Reading the interface of a minibinder for shikimate kinase

The starting design is a 67-residue minibinder that rests its second and third helices against a mostly helical surface of shikimate kinase from Nitrososphaerota. All the structures and binding outcomes described here come from computation, and none has been measured.

Target sequence: MIVITGNPGVGKHTISKKLSQKLGFPILDLNQIAIQNKVYQKNDHTLDVDTKKLAEITKKLVKKDTIVVGHLAPYVIERSQPSLAIILRKNPYKLIPIYKKRKYTQKKIIENIGSEILGIIEYDSIVRFGMKKTRQINATNLSPNQIINKIMLAIKRKFKGDKVDWLDLVANKGDLAKFFPNKK

Starting design: MSSGFPNPRPRPVTPEEQAGLDRAEREAREAGASNLETAERIFRFAREAEVPSEALYRAVVKILLGL

In silico complex, binder last:
Amino acid sequence: MIVITGNPGVGKHTISKKLSQKLGFPILDLNQIAIQNKVYQKNDHTLDVDTKKLAEITKKLVKKDTIVVGHLAPYVIERSQPSLAIILRKNPYKLIPIYKKRKYTQKKIIENIGSEILGIIEYDSIVRFGMKKTRQINATNLSPNQIINKIMLAIKRKFKGDKVDWLDLVANKGDLAKFFPNKK
Amino acid sequence: MSSGFPNPRPRPVTPEEQAGLDRAEREAREAGASNLETAERIFRFAREAEVPSEALYRAVVKILLGL
Repeated sequence: MIVITGNPGVGKHTISKKLSQKLGFPILDLNQIAIQNKVYQKNDHTLDVDTKKLAEITKKLVKKDTIVVGHLAPYVIERSQPSLAIILRKNPYKLIPIYKKRKYTQKKIIENIGSEILGIIEYDSIVRFGMKKTRQINATNLSPNQIINKIMLAIKRKFKGDKVDWLDLVANKGDLAKFFPNKK
Repeated sequence: MSSGFPNPRPRPVTPEEQAGLDRAEREAREAGASNLETAERIFRFAREAEVPSEALYRAVVKILLGL
């Protein structure tokens, strides 16, 4: 099993399709499984997924040679299941126009951007899968083919992952208060 | 299906975990660490203790805003 995860807008689906074509592995899309099995609740401009039920359903569907794609993978996939977890990362300033084009609410934009800046998906993925199985790729300025090449190197244990520090970037621009409004 | 941050249904932080976050912050401040250095120390503690990411997010945001 190979996991492709990351925040919305980082290119997970494009990369999973290309990787599937290269390896001959089927794709299991966690968002599609959640919709098809109705394991969600509507809550303010979002669909809240029952990750426990999604994990149970997903465990029955996955095979040894499966690409699992979705931002929910660290909360659904068990530690022992993947041989590799890839985290796609993207510059938060480039994600903002993508989210606006997708017509996300301002609340949803701020939450997703804050998550990317702090690297919460990296944190949750390392906690879930361990450091040995987890590799980050900064996708900001890479073509899909360049990203696939890094994944192929990671499969061969010849890529150790990118370091990504969006917090330093945002702090140096003076934008911390813009993305982390005070909620006291 | 694009959930916002944090995880849609995170487990609650324990009192012990919260005390650990508070101690990491206090020790960094007593050492004269910057807000960014304090945030990095909180991340290191949280990773080792496997603190729920919602509690980590709140602790780091508090430090970054100087609250």

Binder residues A46, V51, S53 and L56 gather around the target's Y123. Nearby, binder F43, Y57 and V60 meet target L118, while binder L36 and L64 reach target L167. Each candidate is compared with the working design, meaning the best one so far.

What is the net effect on binding of changing A to L at position 46? Result: a large predicted loss. In the binder's second helix, A46 lies against target Y123 and hydrogen-bonds to it through the backbone. With leucine, the binder has no reliable placement on the target, which suggests that the larger side chain does not fit. Alanine stays.

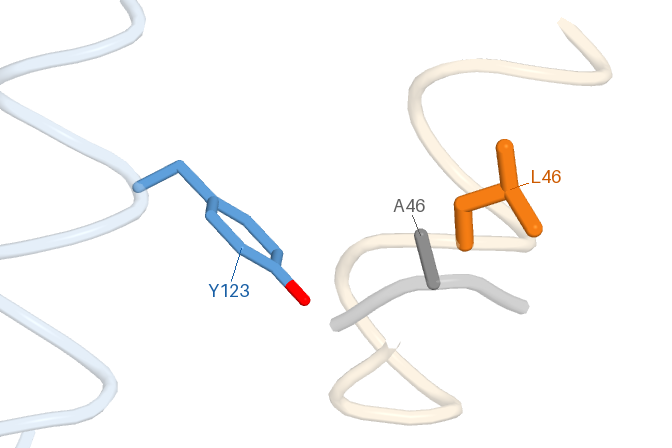
A to L at position 46 beside target Y123, with the old side chain in gray, the new one in orange and the target in blue. In every panel, a dashed line is a polar contact in that particular model; the discussion ignores those that don't recur across predictions.

Is R to L at position 47 neutral as far as binding goes? Result: no, it is predicted to be highly beneficial. Arginine at this second-helix position only grazes target Y123 and I126, whereas leucine settles against both, probably because a compact nonpolar group suits the ring and its hydrophobic neighbour. Elsewhere, binder F43 moves from target L118 to Y123, binder E50 gains a salt bridge to target R79, and binder S53 meets target I120. This candidate becomes the working design.

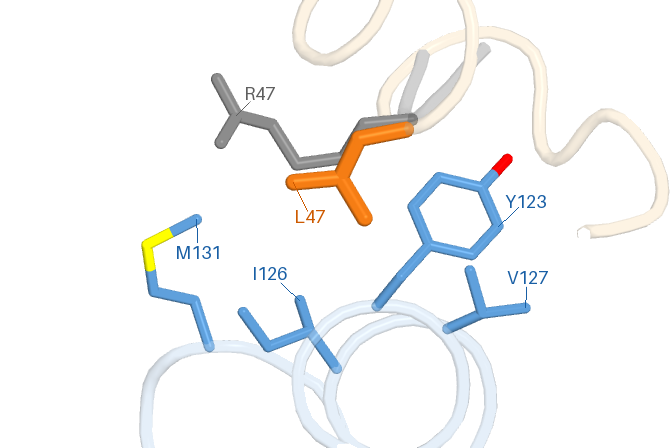
R to L at position 47, with target Y123, I126, V127 and M131.

Say we put A to K at position 46 into the binder. Gain, loss, or no real change? Result: a large loss in modelled binding. Alanine's close fit against target Y123 gives way to a complex that cannot be modelled with confidence. Lysine is flexible, but like leucine it may simply need too much room, and it is not kept.

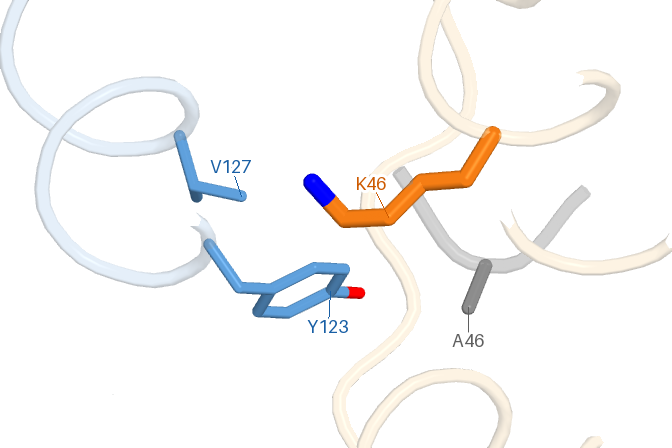
A to K at position 46 near target Y123 and V127, with the candidate laid onto the earlier design's pose.

How would you categorise S to V at position 3: affinity-enhancing, affinity-reducing, or affinity-neutral? Result: affinity-neutral in the prediction. Serine, in the binder's opening loop, only brushes target K108. Valine touches target P181 in a shifted pose, while binder S53 loses target I120. The exchange brings no evident advantage, so serine remains.

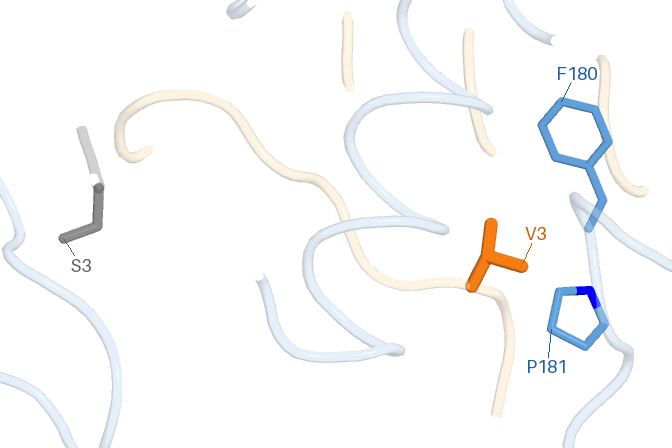
S to V at position 3 near target F180 and P181, with the old binder laid onto the new pose.

What happens to binding overall when the working design takes V to Q at position 60? Result: a large computed gain. Both side chains lean on target L118 from the third helix, so the local contact does not explain the difference. Farther away, binder F5 gains target I120 and binder P6 gains target S115, while binder S53 and L64 lose target I120 and L176, respectively. A better-seated opening loop may contribute. Q60 is carried forward with L47.

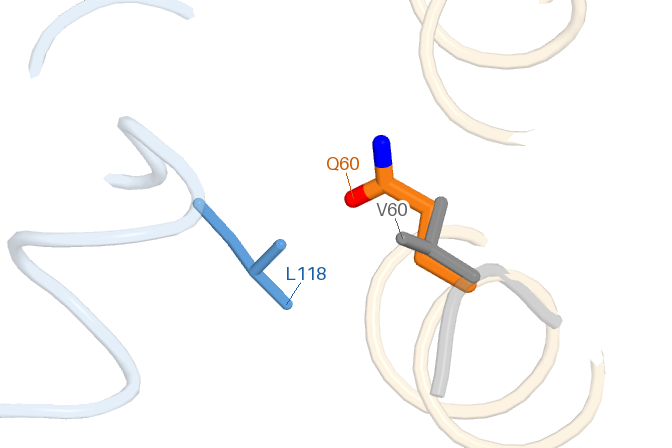
V to Q at position 60, beside target L118.

Is F to L at position 5 a neutral change for binding? Result: no, it is predicted to be detrimental. The binder's phenylalanine rests on target I120, but leucine finds no lasting partner. The pose shifts, and binder P6 and N7 lose target S115 and Y75, respectively, although binder R9 gains a salt bridge to target D48. The ring seems to help hold the loop in place, and it is retained.

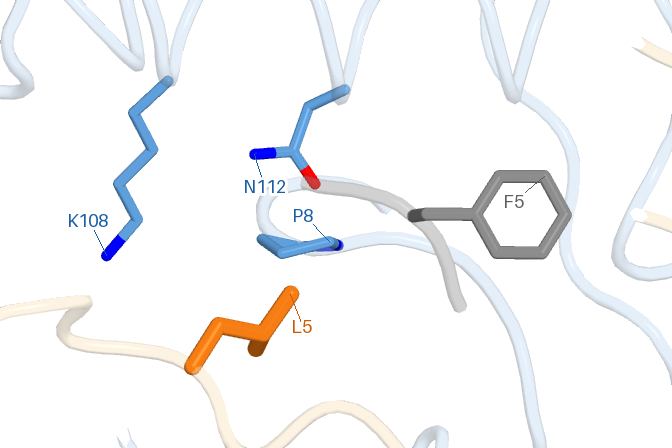
F to L at position 5 with target P8, K108 and N112, the old binder being laid onto the new pose.

Suppose we introduce F to L at position 43. Does binding gain, lose, or stay much the same? Result: a predicted loss. Leucine keeps phenylalanine's contact from the second helix to target Y123, but the binder changes its pose. A shorter side chain may span this gap less well, though the contacts alone do not settle the cause. The substitution is dropped.

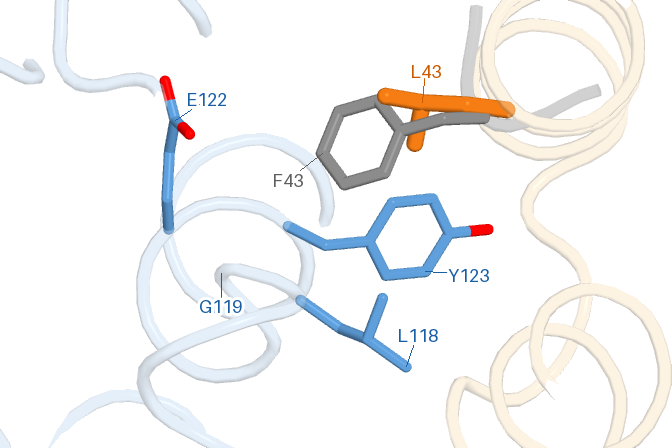
F to L at position 43, with target L118, G119, E122 and Y123.

Is P to Q at position 6 affinity-enhancing, affinity-reducing, or affinity-neutral? Result: affinity-reducing, as modelled. The loop's proline nestles among target Y75, S115 and I120. Glutamine instead meets target T46 and forms a backbone-to-backbone hydrogen bond with target L47. In the shifted pose, binder F5 leaves target I120 for N31, A34 and I35, and binder N7 and P8 lose target Y75 and L72. Proline's rigidity plausibly keeps the loop on its more favorable path, and P6 stays.

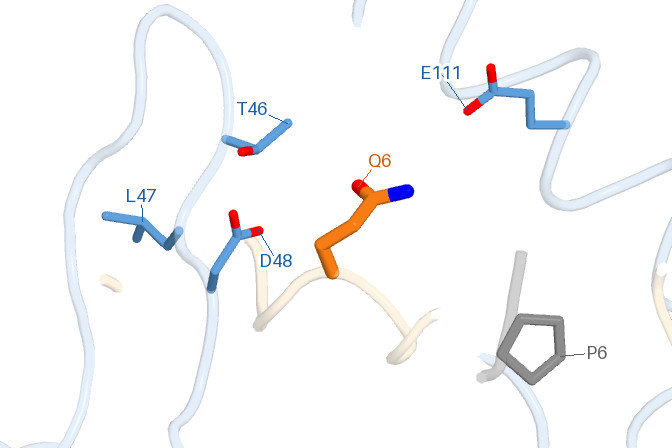
P to Q at position 6 near target T46, L47, D48 and E111, with the old binder laid onto the new pose.

What is the net effect on binding of Y to L at position 57? Result: a large predicted loss. From the third helix, tyrosine spans target L118, I120 and F180, whereas leucine reaches only L118 and I120. The pose moves too: binder F5 trades target I120 for a backbone hydrogen bond to target H71, and binder P6 loses target S115. The reach of the aromatic ring appears to matter, so the working design keeps Y57.

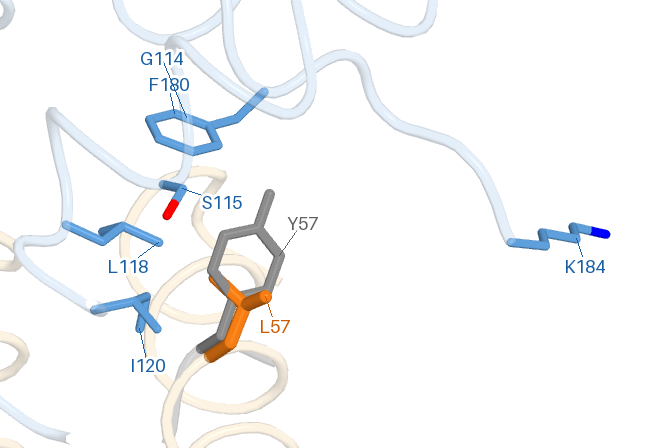
Y to L at position 57, with target residues including S115, L118, I120 and F180.

Does L to E at position 56 leave binding unaffected? Result: no, it is computed to be strongly detrimental. This third-helix leucine presses against target Y123, and with glutamate no dependable binding arrangement emerges. Burying a negative charge in a nonpolar contact is a likely cost. Leucine is retained.

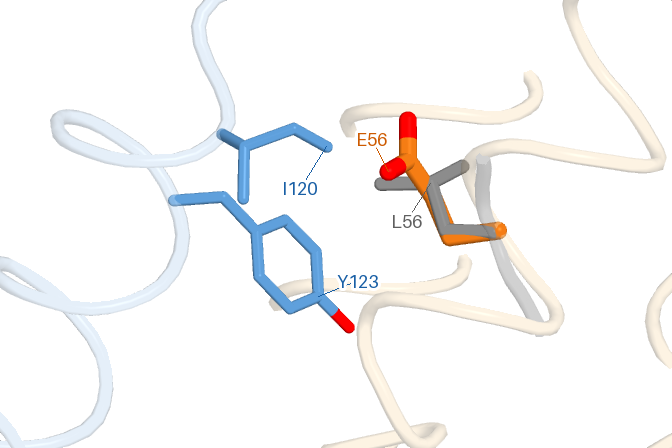
L to E at position 56, with target I120 and Y123.

Say we build in A to V at position 46. Gain, loss, or no real change in binding? Result: a large predicted loss. Where alanine sits snugly against target Y123, even valine leaves the binder's position uncertain. Together with leucine and lysine, this points to a tight size limit, and alanine stays.

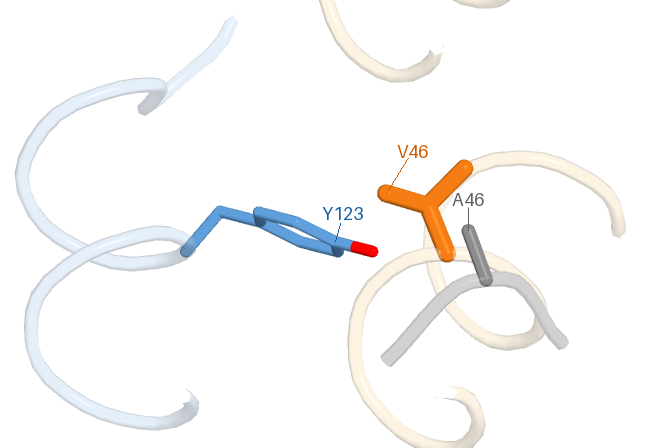
A to V at position 46 beside target Y123, with the candidate laid onto the earlier design's pose.

Where does R to Y at position 9 belong: affinity-enhancing, affinity-reducing, or affinity-neutral? Result: affinity-reducing in the model. The loop's arginine lies against target D50 and forms a salt bridge with it. Tyrosine only skims target V49, D50 and T51, so it seems to give up a polar interaction without supplying a replacement. It is not adopted.

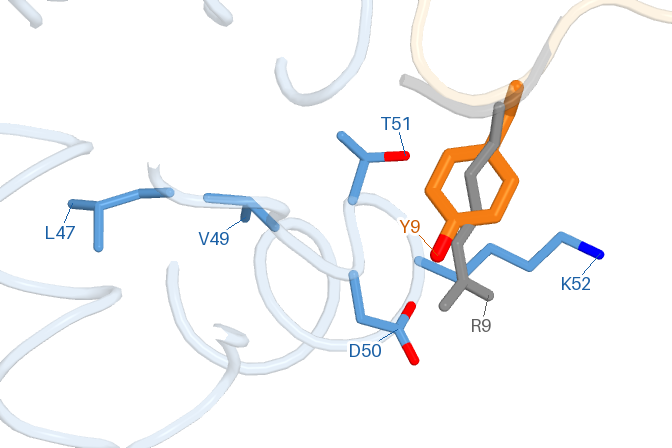
R to Y at position 9, with target residues including V49, D50 and T51.

How does binding change overall with E to D at position 50? Result: a large modelled loss. In the loop between the second and third helices, glutamate pairs with target R79 and touches target V127. Aspartate loses the salt bridge and makes only glancing contact with target Y123 and V127. It has the same charge but is one carbon shorter, so reach is the likely problem. E50 remains.

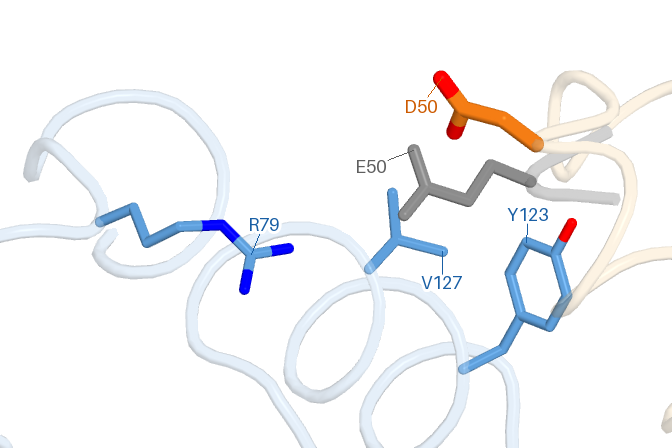
E to D at position 50, with target R79, Y123 and V127.

Is F to R at position 43 neutral for binding? Result: no, it is predicted to be beneficial. Arginine preserves phenylalanine's contact with target Y123, and adds a salt bridge to target E122 and hydrogen bonds to the backbone of target L118 and G119. Its long stem and charged tip apparently serve both the nonpolar and polar parts of this site, as leucine could not. Binder S3, G4 and P6 also gain contacts with target T46, E111 and I121, respectively. R43 joins L47 and Q60 in the working design.

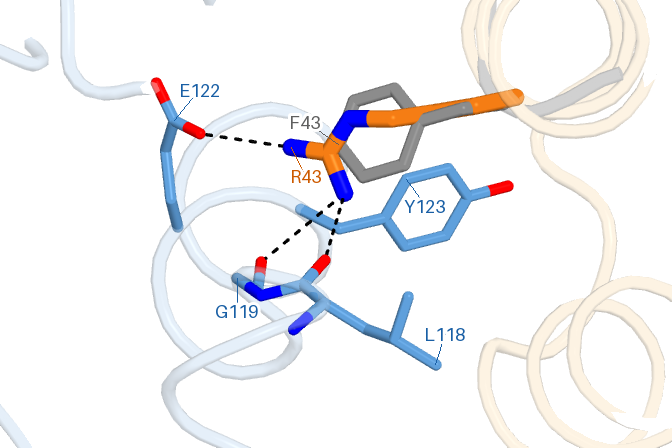
F to R at position 43, with target L118, G119, E122 and Y123.

Suppose we make L to K at position 47. Gain, loss, or no real change? Result: a loss in predicted binding. Like leucine, lysine contacts target Y123 and I126, and it adds a salt bridge to target E122. However, binder E40 now lies near the like-charged target D165. That repulsion may contribute, and since arginine also fares worse than leucine here, the patch probably prefers a nonpolar partner. The binder keeps L47.

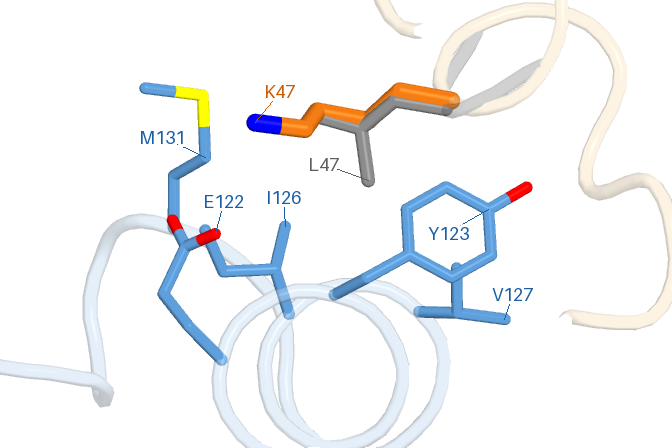
L to K at position 47, with target residues including E122, Y123 and I126.

Would you class S to H at position 3 as affinity-enhancing, affinity-reducing, or affinity-neutral? Result: computed to be affinity-neutral. In the current pose serine touches target T46, and histidine touches target N43 as well. As with valine, a new contact at this position makes little difference, so serine is left in place.

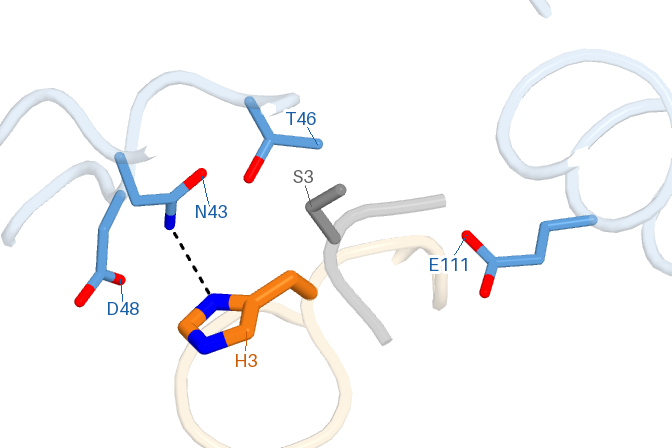
S to H at position 3, with target N43, T46, D48 and E111.

What is the net effect on binding of A to E at position 46? Result: a large predicted loss. Replacing the alanine next to target Y123 again yields no trustworthy pose. Nonpolar, positive and negative replacements all behave alike, which makes size the most plausible common cause. The working design is unchanged.

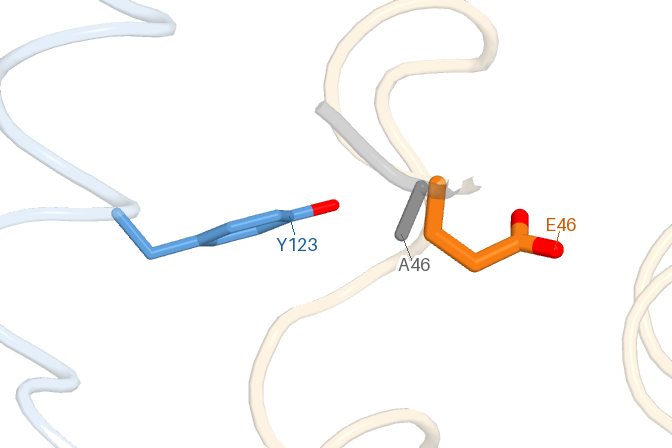
A to E at position 46, beside target Y123.

Is R to N at position 9 a neutral substitution for binding? Result: yes, it is predicted to be neutral. Arginine rests against target D50, whereas asparagine lies against target T51 and hydrogen-bonds to its backbone and side chain. Binder S2 loses its hydrogen bond to target E111, and binder S3 loses target T46. Unlike tyrosine, asparagine seems to supply about as much as is lost. Arginine stays.

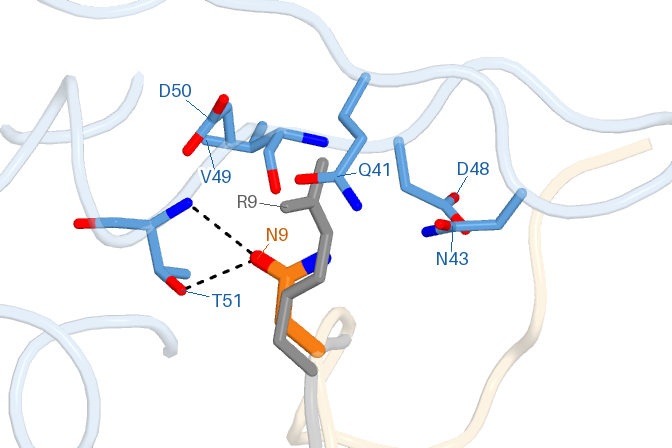
R to N at position 9, with target residues including D48, D50 and T51.

The best design overall carries R to L at position 47, V to Q at position 60 and F to R at position 43. It is predicted to bind far better than the start, and its interface is modelled with confidence.

Final design: MSSGFPNPRPRPVTPEEQAGLDRAEREAREAGASNLETAERIRRFALEAEVPSEALYRAQVKILLGL

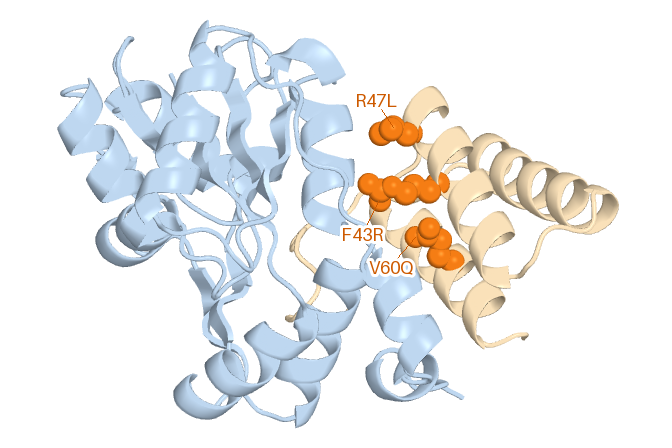
The whole final complex, with the target in pale blue, the binder in pale orange and the side chains that differ from the start as orange spheres.

The predictions favor a binder that fits closely around target Y123, with a tiny alanine at position 46 and nonpolar leucines at 47 and 56. At the edges of that patch, they favor charged side chains long enough to reach their partners: arginine at 43 for target E122 and the nearby backbone, and glutamate at 50 for target R79. On the third helix, they favor tyrosine at 57 to span target L118, I120 and F180, and glutamine over valine at 60, for less clear reasons.

In the binder's opening loop, the predictions favor an aromatic F5 and a rigid P6 against target I120. Position 9 accepts arginine or asparagine better than tyrosine, and position 3 tolerates both replacements tried. The changes to avoid, by these predictions, are added bulk at 46, charge at 47, an acid at 56, a shorter acid at 50, and leucine in place of the longer side chains at 5, 43 and 57.